# Changing a minibinder against a phage protein

The target is a phage protein, or possibly one domain of it: MIELELKVEGKKKTFKQQDVSARAMRECIKFYEKAEKEELSDLDAIDAMIAIVADIFQDPAVTFDSILDGLSGNELVPVLQNVFEQMNDLGSDEKKQPSKKKK

The starting binder is: SFEEAVERMIKILRKNAPGDEHAERAIEILRTSKDAREAANRLKEFLKEVKRKGEPMSPKLRIILYLMIFILNLLANQ

This is the structural model for those sequences.
């Protein structure tokens, strides 16, 4: 599960997403390919984090603007980083299962 | 293919973070991993260690490494 807490209209609201949508996956791949073709700026990287996170949550209340408005300046990067950590936890199991084979 | 993905990842890291200590450590992880699952797990552990130590890392390098882990997880789950 991927979670994001934003302040929306003065109230804290938690958004939840179970998986990575095809749209979010496409945006991840697109940005990855941009990084291959050209050198990115720090602003490009921050904007991409916000845009990808907005696409992860298939809720119209989670947008580029609402993420910027719902987080203080010192929260932005840490909160976005936590979303990417959760996304990557979905793609990997917690620990290798000790599935032992006979010889 | 994992080998092809590693070549592309190393190029991205050298282009976007030339001479960066964290980027070079990530390159070594990619070069010494036997497959995508190992590479993804080792990069994840590396990022946890950087965070735990409070080492500074640019937002650019962070997003690049998180996306690399994402790609490696896709490869590992095929």
């Amino acid at each position: 599960m991927i979670e994001l807490e934003l302040k929306v209209e003065g109230k804290k609201k938690t958004f939840k997403q179970q998986d990575v949508s095809a749209r979010a996956m496409r945006e991840c791949i697109k940005f990855y390919e941009k990084a291959e073709k050209e050198e990115l700026s720090d602003l490009d990287a921050i904007d991409a984090m916000i845009a990808i996170v907005a696409d992860i949550f298939q809720d119209p209340a989670v947008t580029f603007d609402s993420i910027l408005d719902g987080l203080s300046g010192n929260e932005l990067v840490p909160v976005l980083q936590n979303v990417f950590e959760q996304m990557n936890d979905l793609g990997s199991d917690e620990k290798k299962q000790p599935s032992k084979k006979k010889k | 293919s994992f080998e092809e993905a590693v070549e592309r990842m190393i190029k991205i890291l050298r282009k976007n973070a030339p001479g960066d200590e964290h980027a070079e450590r990530a390159i070594e992880i990619l070069r010494t991993s036997k497959d995508a699952r190992e590479a993804a797990n080792r990069l994840k552990e590396f990022l946890k260690e950087v965070k735990r130590k409070g080492e500074p890392m640019s937002p650019k390098l962070r997003i690049i490494l998180y996306l690399m882990i994402f790609i490696l997880n896709l490869l590992a789950n095929q």

All structures and binding effects here are computed predictions, and none is an experimental finding.

## I12Q/I63Y/F70V

Would I12Q/I63Y/F70V be worth keeping? Not especially; predicted binding barely changes, and the starting design remains the running best.

The binder does, however, sit differently. Its residue 12 leaves target Y32, A35 and E36 for E85. Residue 63 moves from the target's hydrophobic pocket of F31, A45, M49 and F84 to I29 and Y32, and residue 70 trades target M25, C28, M87 and N88 for F31. This says little about how the new side chains would suit the original sites.

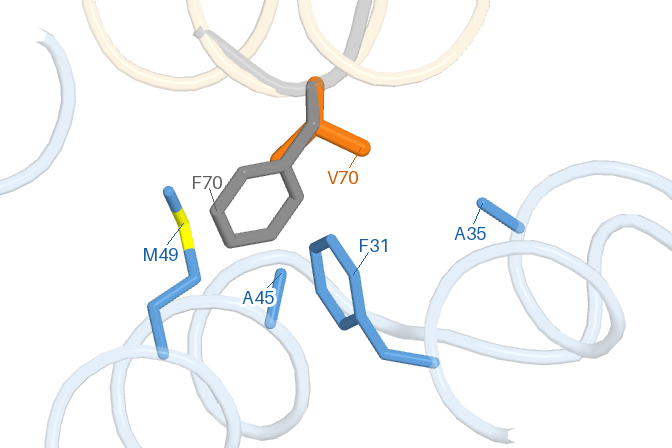
F70V near target F31, A35, A45 and M49, with the old binder laid onto the new pose, the old side chain gray, the new one orange and target residues blue. These views use one predicted model apiece and draw its polar contacts as dashes; a bond that most other predictions lack is treated as absent in the text.

## I12Y

How does I12Y stack up against the running best? Far behind it in predicted binding.

Binder I12 lies against target Y32, A35 and E36, whereas tyrosine loses Y32. Nearby, binder K15 gives up its hydrogen bonds to the target backbone at E36 and K37. The ring may be too bulky to let the first helix settle in this orientation.

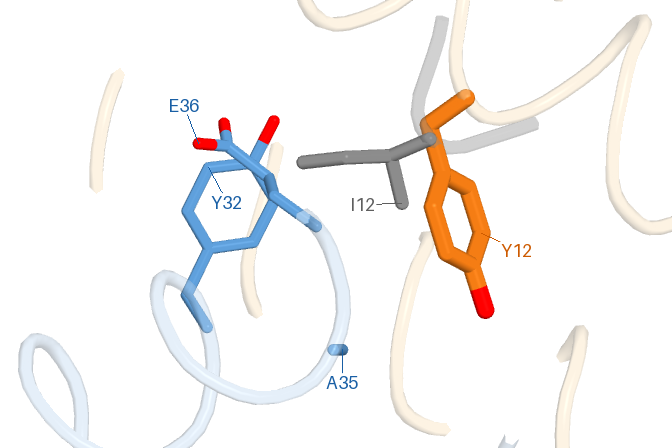
I12Y beside target Y32, A35 and E36.

## R62K/F70I

Is it true that R62K/F70I would impair recognition of the target? Yes, and the predicted loss is large.

Binder R62 touches target V77 and hydrogen-bonds to Q81, while lysine only grazes Q81. Isoleucine at 70 keeps target M25 and M87 and adds F84, but loses C28 and the backbone hydrogen bond to N88. It may fill this sulfur-rich patch less well than a flat ring, though either change could be responsible.

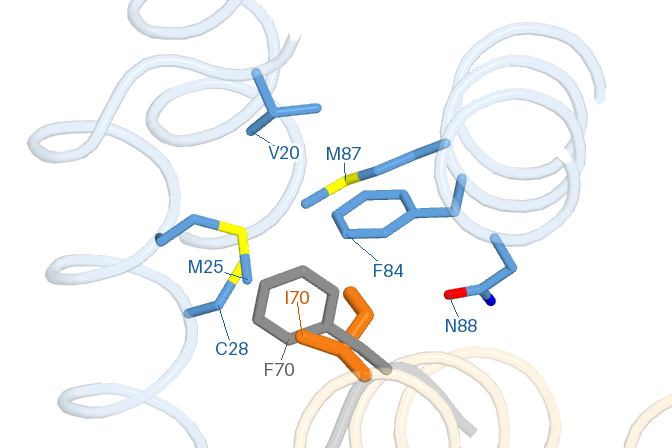
F70I among target V20, M25, C28, F84, M87 and N88.

## I12K/N41L/I63P

Does I12K/N41L/I63P make the complex less stable? Yes, it is predicted to be far less stable.

Binder I12 and I63 start in largely nonpolar contacts, while N41 just brushes target S92. The variant cannot be placed reliably, so its contacts are unknown. A charge at 12 and a helix-straining proline at 63 are both plausible liabilities.

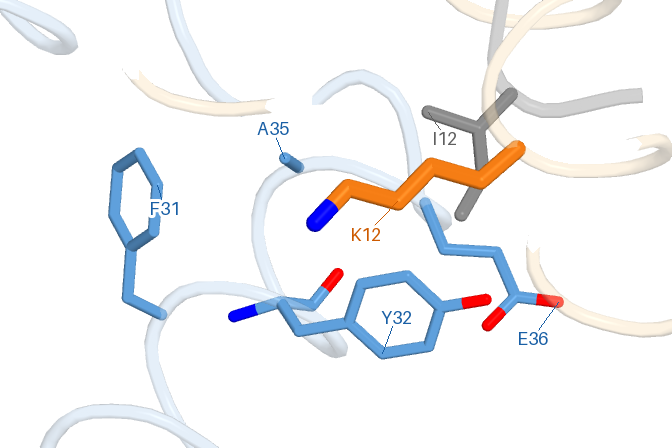
I12K with target F31, Y32, A35 and E36.

## R8K/K60T/Y66T

Would R8K/K60T/Y66T tighten or loosen the grip on the target? Loosen it, according to the prediction.

Binder residue 8 still touches target E36 but loses the salt bridge. T60 exchanges a salt bridge with target E39 and contacts with L40 for a hydrogen bond to D42. T66 keeps target F84 and N88 but no longer reaches Q81 or E85. The lost polar links may add up.

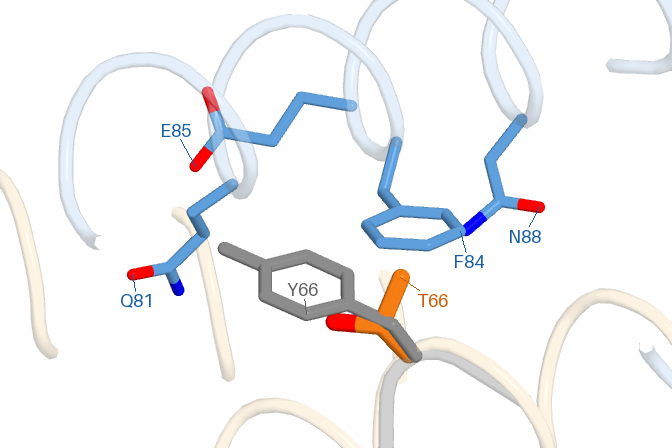
Y66T facing target Q81, F84, E85 and N88.

## N16F/I63F

Would adopting N16F/I63F pay off? Not noticeably; computed binding is about the same, so the variant is set aside.

Binder F63 retains the isoleucine's pocket contacts and adds target A48. F16 rests on target A35 and L40 but cannot hydrogen-bond to their backbone as asparagine does. A gain may cancel a loss, or both changes may be neutral.

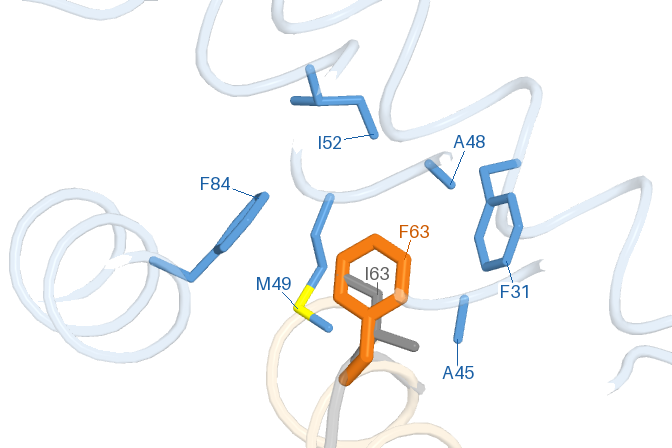
I63F among target F31, A45, A48, M49, I52 and F84.

## R37T

Where does R37T stand against the running best? Behind it in modelled binding.

The binder's long arginine reaches target K96, while threonine makes no lasting contact. Binder K15 also loses its hydrogen bonds to the target backbone, and I63 loses target A45, suggesting that this peripheral position affects how the whole binder sits.

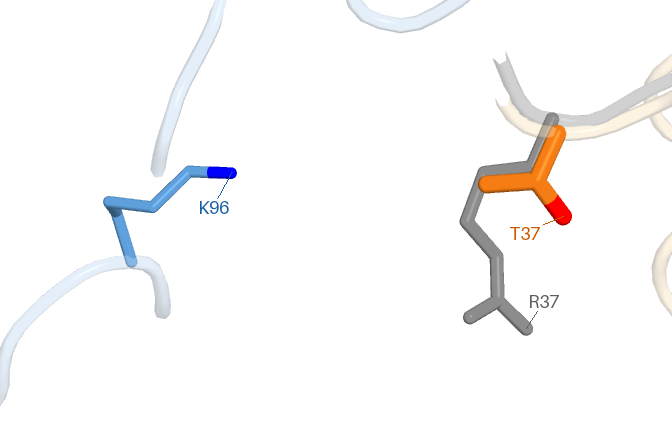
R37T and target K96.

## I63P/F70Y

Should we expect I63P/F70Y to impair recognition? Yes, predicted recognition suffers.

Binder P63 stays against target F31, A45 and M49 but loses F84. Y70 keeps target M25, C28 and M87, yet its backbone no longer bonds to N88. Proline may underfill the pocket, and a hydroxyl may be unwelcome in the nonpolar patch; this variant cannot separate the two.

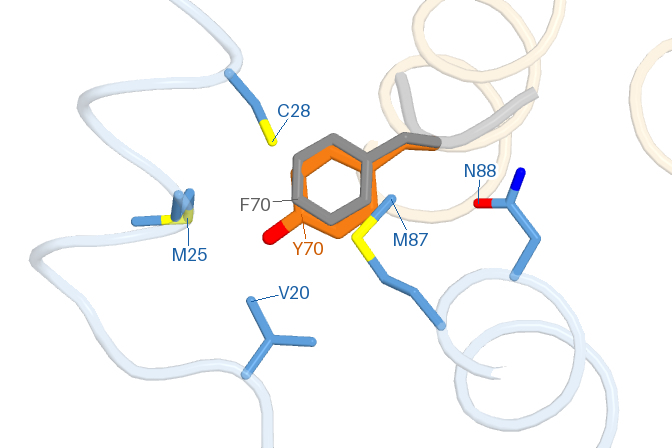
F70Y with target V20, M25, C28, M87 and N88.

## R62T

Would R62T strengthen or weaken the hold on the target? It is predicted to strengthen it, and the variant becomes the running best.

Threonine simply rests against target Q81, giving up the arginine's hydrogen bond there and its contact with V77. Next door, binder I63 gains target A48, although Y66 loses its bond to target E85. Perhaps a compact side chain lets the helix seat more comfortably, which the long lysine tried earlier would not offer.

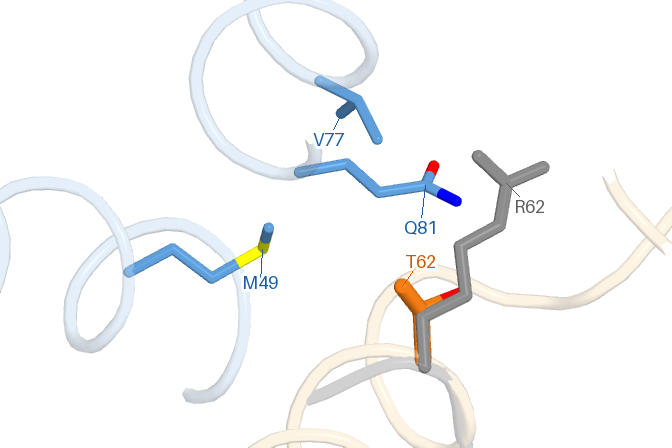
R62T near target M49, V77 and Q81.

## N16W/K51H/K60T

Does N16W/K51H/K60T destabilize the association? Yes, the modelled association is less stable.

Binder W16 spreads over target A35, E38, E39 and L40 but loses the hydrogen bond to the L40 backbone. H51 forfeits the salt bridge with target E85, and T60 forfeits the one with E39, bonding to S41 and D42 instead. Removing positive charges opposite this acidic surface is a likely cost.

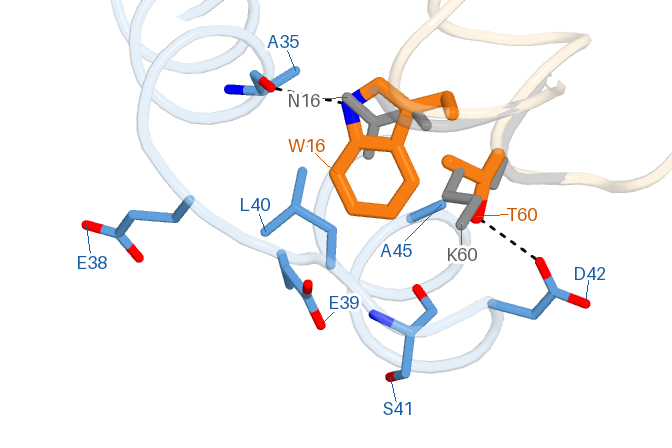
N16W/K60T with target A35, E38, E39, L40, S41, D42 and A45.

## K15Q/P59I/I69Y

Is K15Q/P59I/I69Y worth adopting? No, predicted binding declines sharply.

Binder Q15 keeps the lysine's partners and adds a hydrogen bond to the backbone of target A35. I59 still touches target I46 and V77, and Y69 still touches N88. Elsewhere, binder I63 loses target A48 and Y66 loses its bond to Q81, but such modest differences do not explain so large a drop.

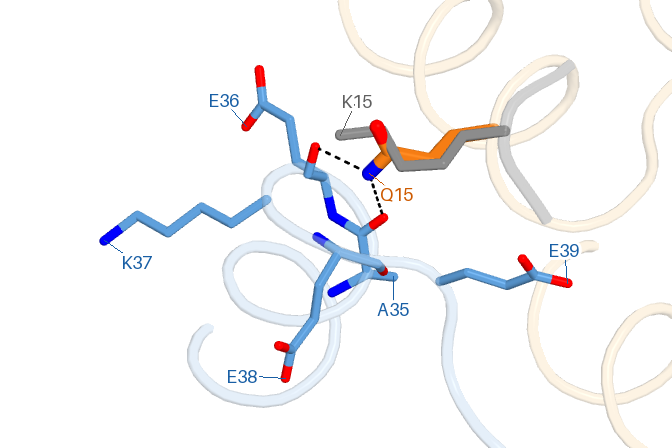
K15Q alongside target A35, E36, K37, E38 and E39.

## K44R/L67F/L74Y

How does K44R/L67F/L74Y compare with the running best? It trails in computed binding.

Binder R44 preserves the salt bridge with target D89 but loses a hydrogen bond to S92. F67 swaps target C28 for I52, and Y74 makes fuller contact with target M25. Binder P59, I63 and Y66 all lose contacts, so the added bulk may displace the fourth helix.

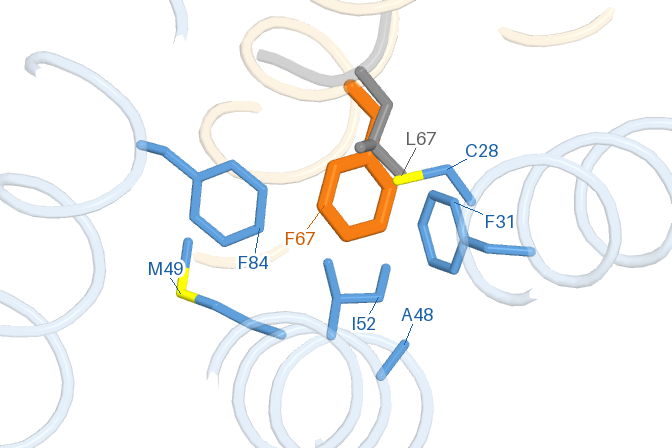
L67F among target C28, F31, A48, M49, I52 and F84.

## K48M/N73S/N77Q

Is it fair to say that K48M/N73S/N77Q would impair recognition? It is; recognition is predicted to weaken.

Binder K48 forms a salt bridge with target D89, while N73 and N77 hydrogen-bond to the target backbone at N88 and G91. None of their replacements holds a steady contact. Methionine lacks the charge, serine is probably too short, and glutamine may put its amide out of position.

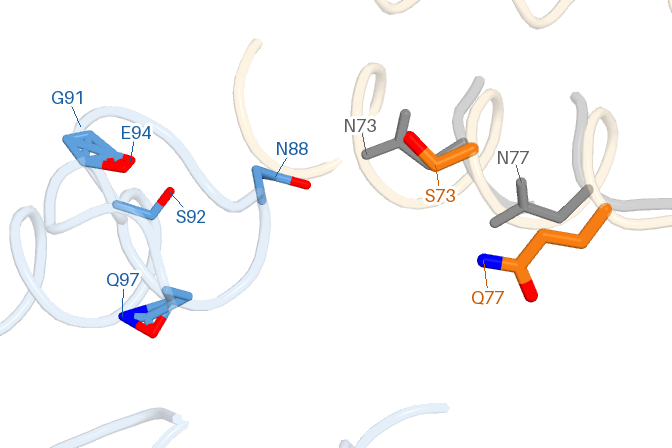
N73S/N77Q near target N88, G91, S92, E94 and Q97.

## M9Y

Would M9Y make the grip tighter or looser? Looser, in the prediction.

Both side chains lie against target Y32, and binder N16 even gains a contact with target E39. The contacts offer no clear reason for the decline.

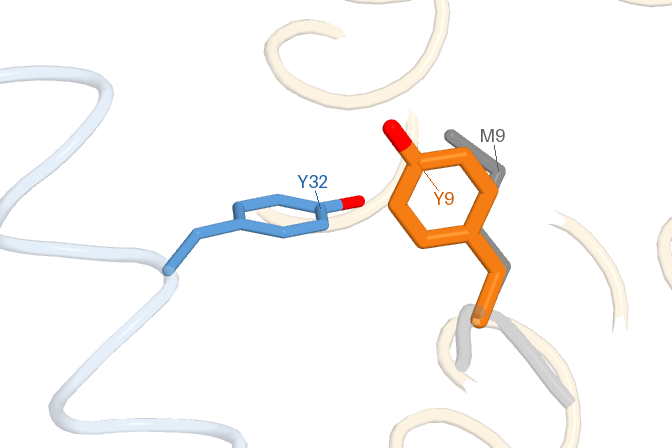
M9Y next to target Y32.

## N16H/Y66Q

Does N16H/Y66Q make the association less stable? No, it is predicted to become far more stable, and both changes join R62T in the running best.

Binder H16 hydrogen-bonds to the target backbone at A35 and E38, where asparagine uses A35 and L40, and it also lies against A35, E39 and L40. Q66 gives up the tyrosine's contacts with target Q81 and E85, keeps F84 and adds a side-chain hydrogen bond to N88, which the shorter threonine does not make. Binder K15 also gains a salt bridge with target E39. Both new residues combine packing with hydrogen bonding, and neither can be credited alone.

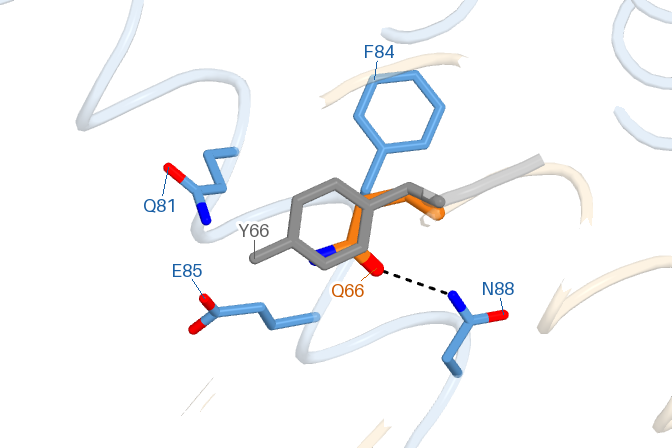
Y66Q facing target Q81, F84, E85 and N88.

## K44M/I63F/M68D

If K44M/I63F/M68D were adopted, would it be worth keeping? Yes, predicted binding improves, and all three changes are carried forward.

Binder M44 replaces the lysine's polar bonds with packing against target N88, D89 and S92. F63 keeps target F31 and M49, loses A45 and gains I52 and F84. D68 adds a hydrogen bond to target Y32, whose hydroxyl suits a carboxylate. Together these gains seem to outweigh the losses, which include binder Q66's side-chain bond to target N88.

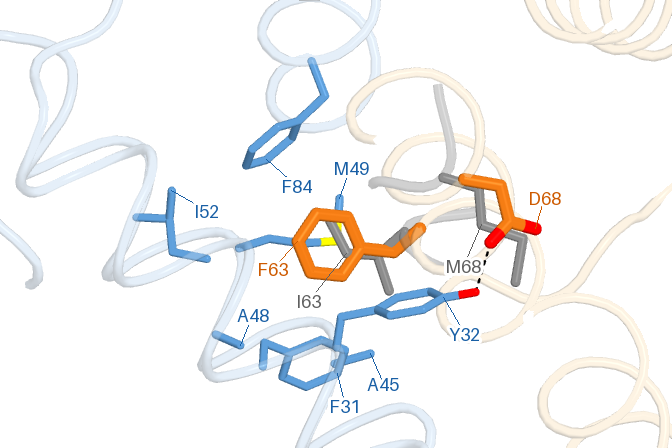
I63F/M68D with target F31, Y32, A45, A48, M49, I52 and F84.

## H16Q/P59V/D68M

How does H16Q/P59V/D68M measure up? It is roughly level in predicted binding, and the running best stays.

Binder Q16 trades the histidine's packing for an added hydrogen bond to the backbone of target L40. V59 keeps target I46 and V77 but loses D42. M68 touches target Y32 without the hydrogen bond, suggesting that this bond is dispensable or that the other changes compensate.

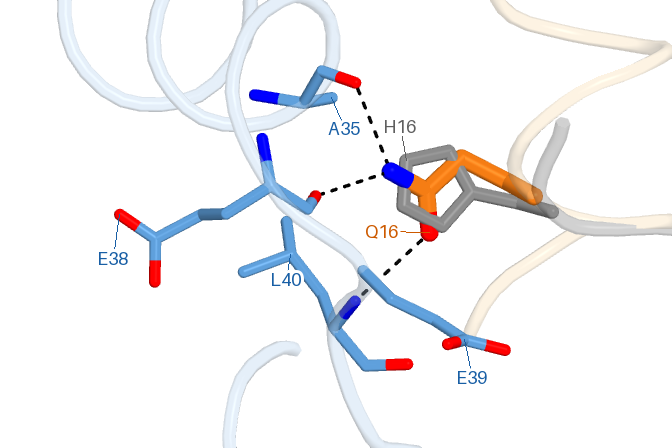
H16Q with target A35, E38, E39 and L40.

## H16Q

Is it true that H16Q alone would impair recognition? No, predicted recognition holds steady, and the running best keeps H16.

Glutamine hydrogen-bonds to the target backbone at A35, E38 and L40 and still touches A35 and E39. Binder I12 regains target A35, while K15 loses its salt bridge with E39. An amide appears to serve this site about as well as the histidine ring.

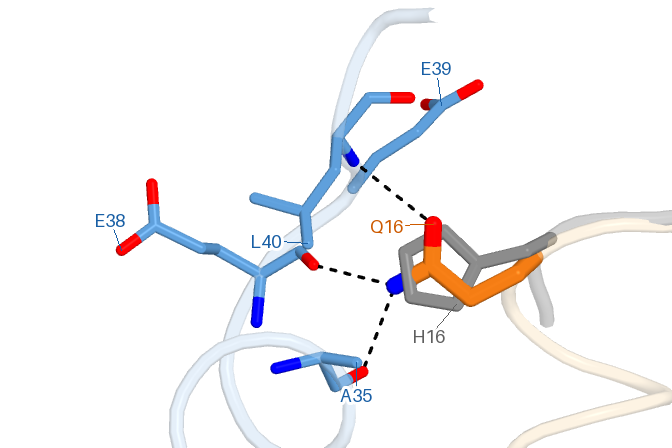
H16Q beside target A35, E38, E39 and L40.

## The resulting design and what the target wants

The overall best carries N16H/K44M/R62T/I63F/Y66Q/M68D and is predicted to bind far better than the start, with a confidently modelled interface.

Its sequence is: SFEEAVERMIKILRKHAPGDEHAERAIEILRTSKDAREAANRLMEFLKEVKRKGEPMSPKLTFILQLDIFILNLLANQ

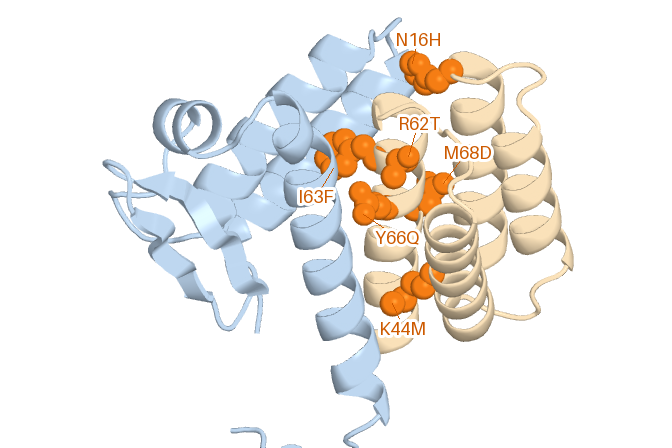
The whole final complex, with the target pale blue, the binder pale orange and side chains that differ from the start as orange spheres.

The predictions favor a hydrophobic face on the binder's fourth helix: phenylalanine or isoleucine at 63 against target F31, M49 and F84, leucine at 67 against C28 and F31, and phenylalanine at 70 against M25, C28 and M87. Beside these they favor compact threonine at 62, the only change to help on its own. Glutamine at 66, methionine at 44 and aspartate at 68 are supported only in combinations.

Around this core, they favor polar residues that reach the target's backbone: histidine or glutamine at binder position 16, and asparagine at 73 and 77. Binder R8, K15, K48, K51 and K60 supply positive charge opposite the target's acidic residues, and I12, M9 and R37 each fare better than the single replacement tried.

The predictions argue against tyrosine at binder positions 9 and 12 and threonine at 37. More tentatively, because the changes come in groups, they discourage proline at 63, threonine at 60, replacing F70, and adding aromatic bulk at 67, 69 or 74.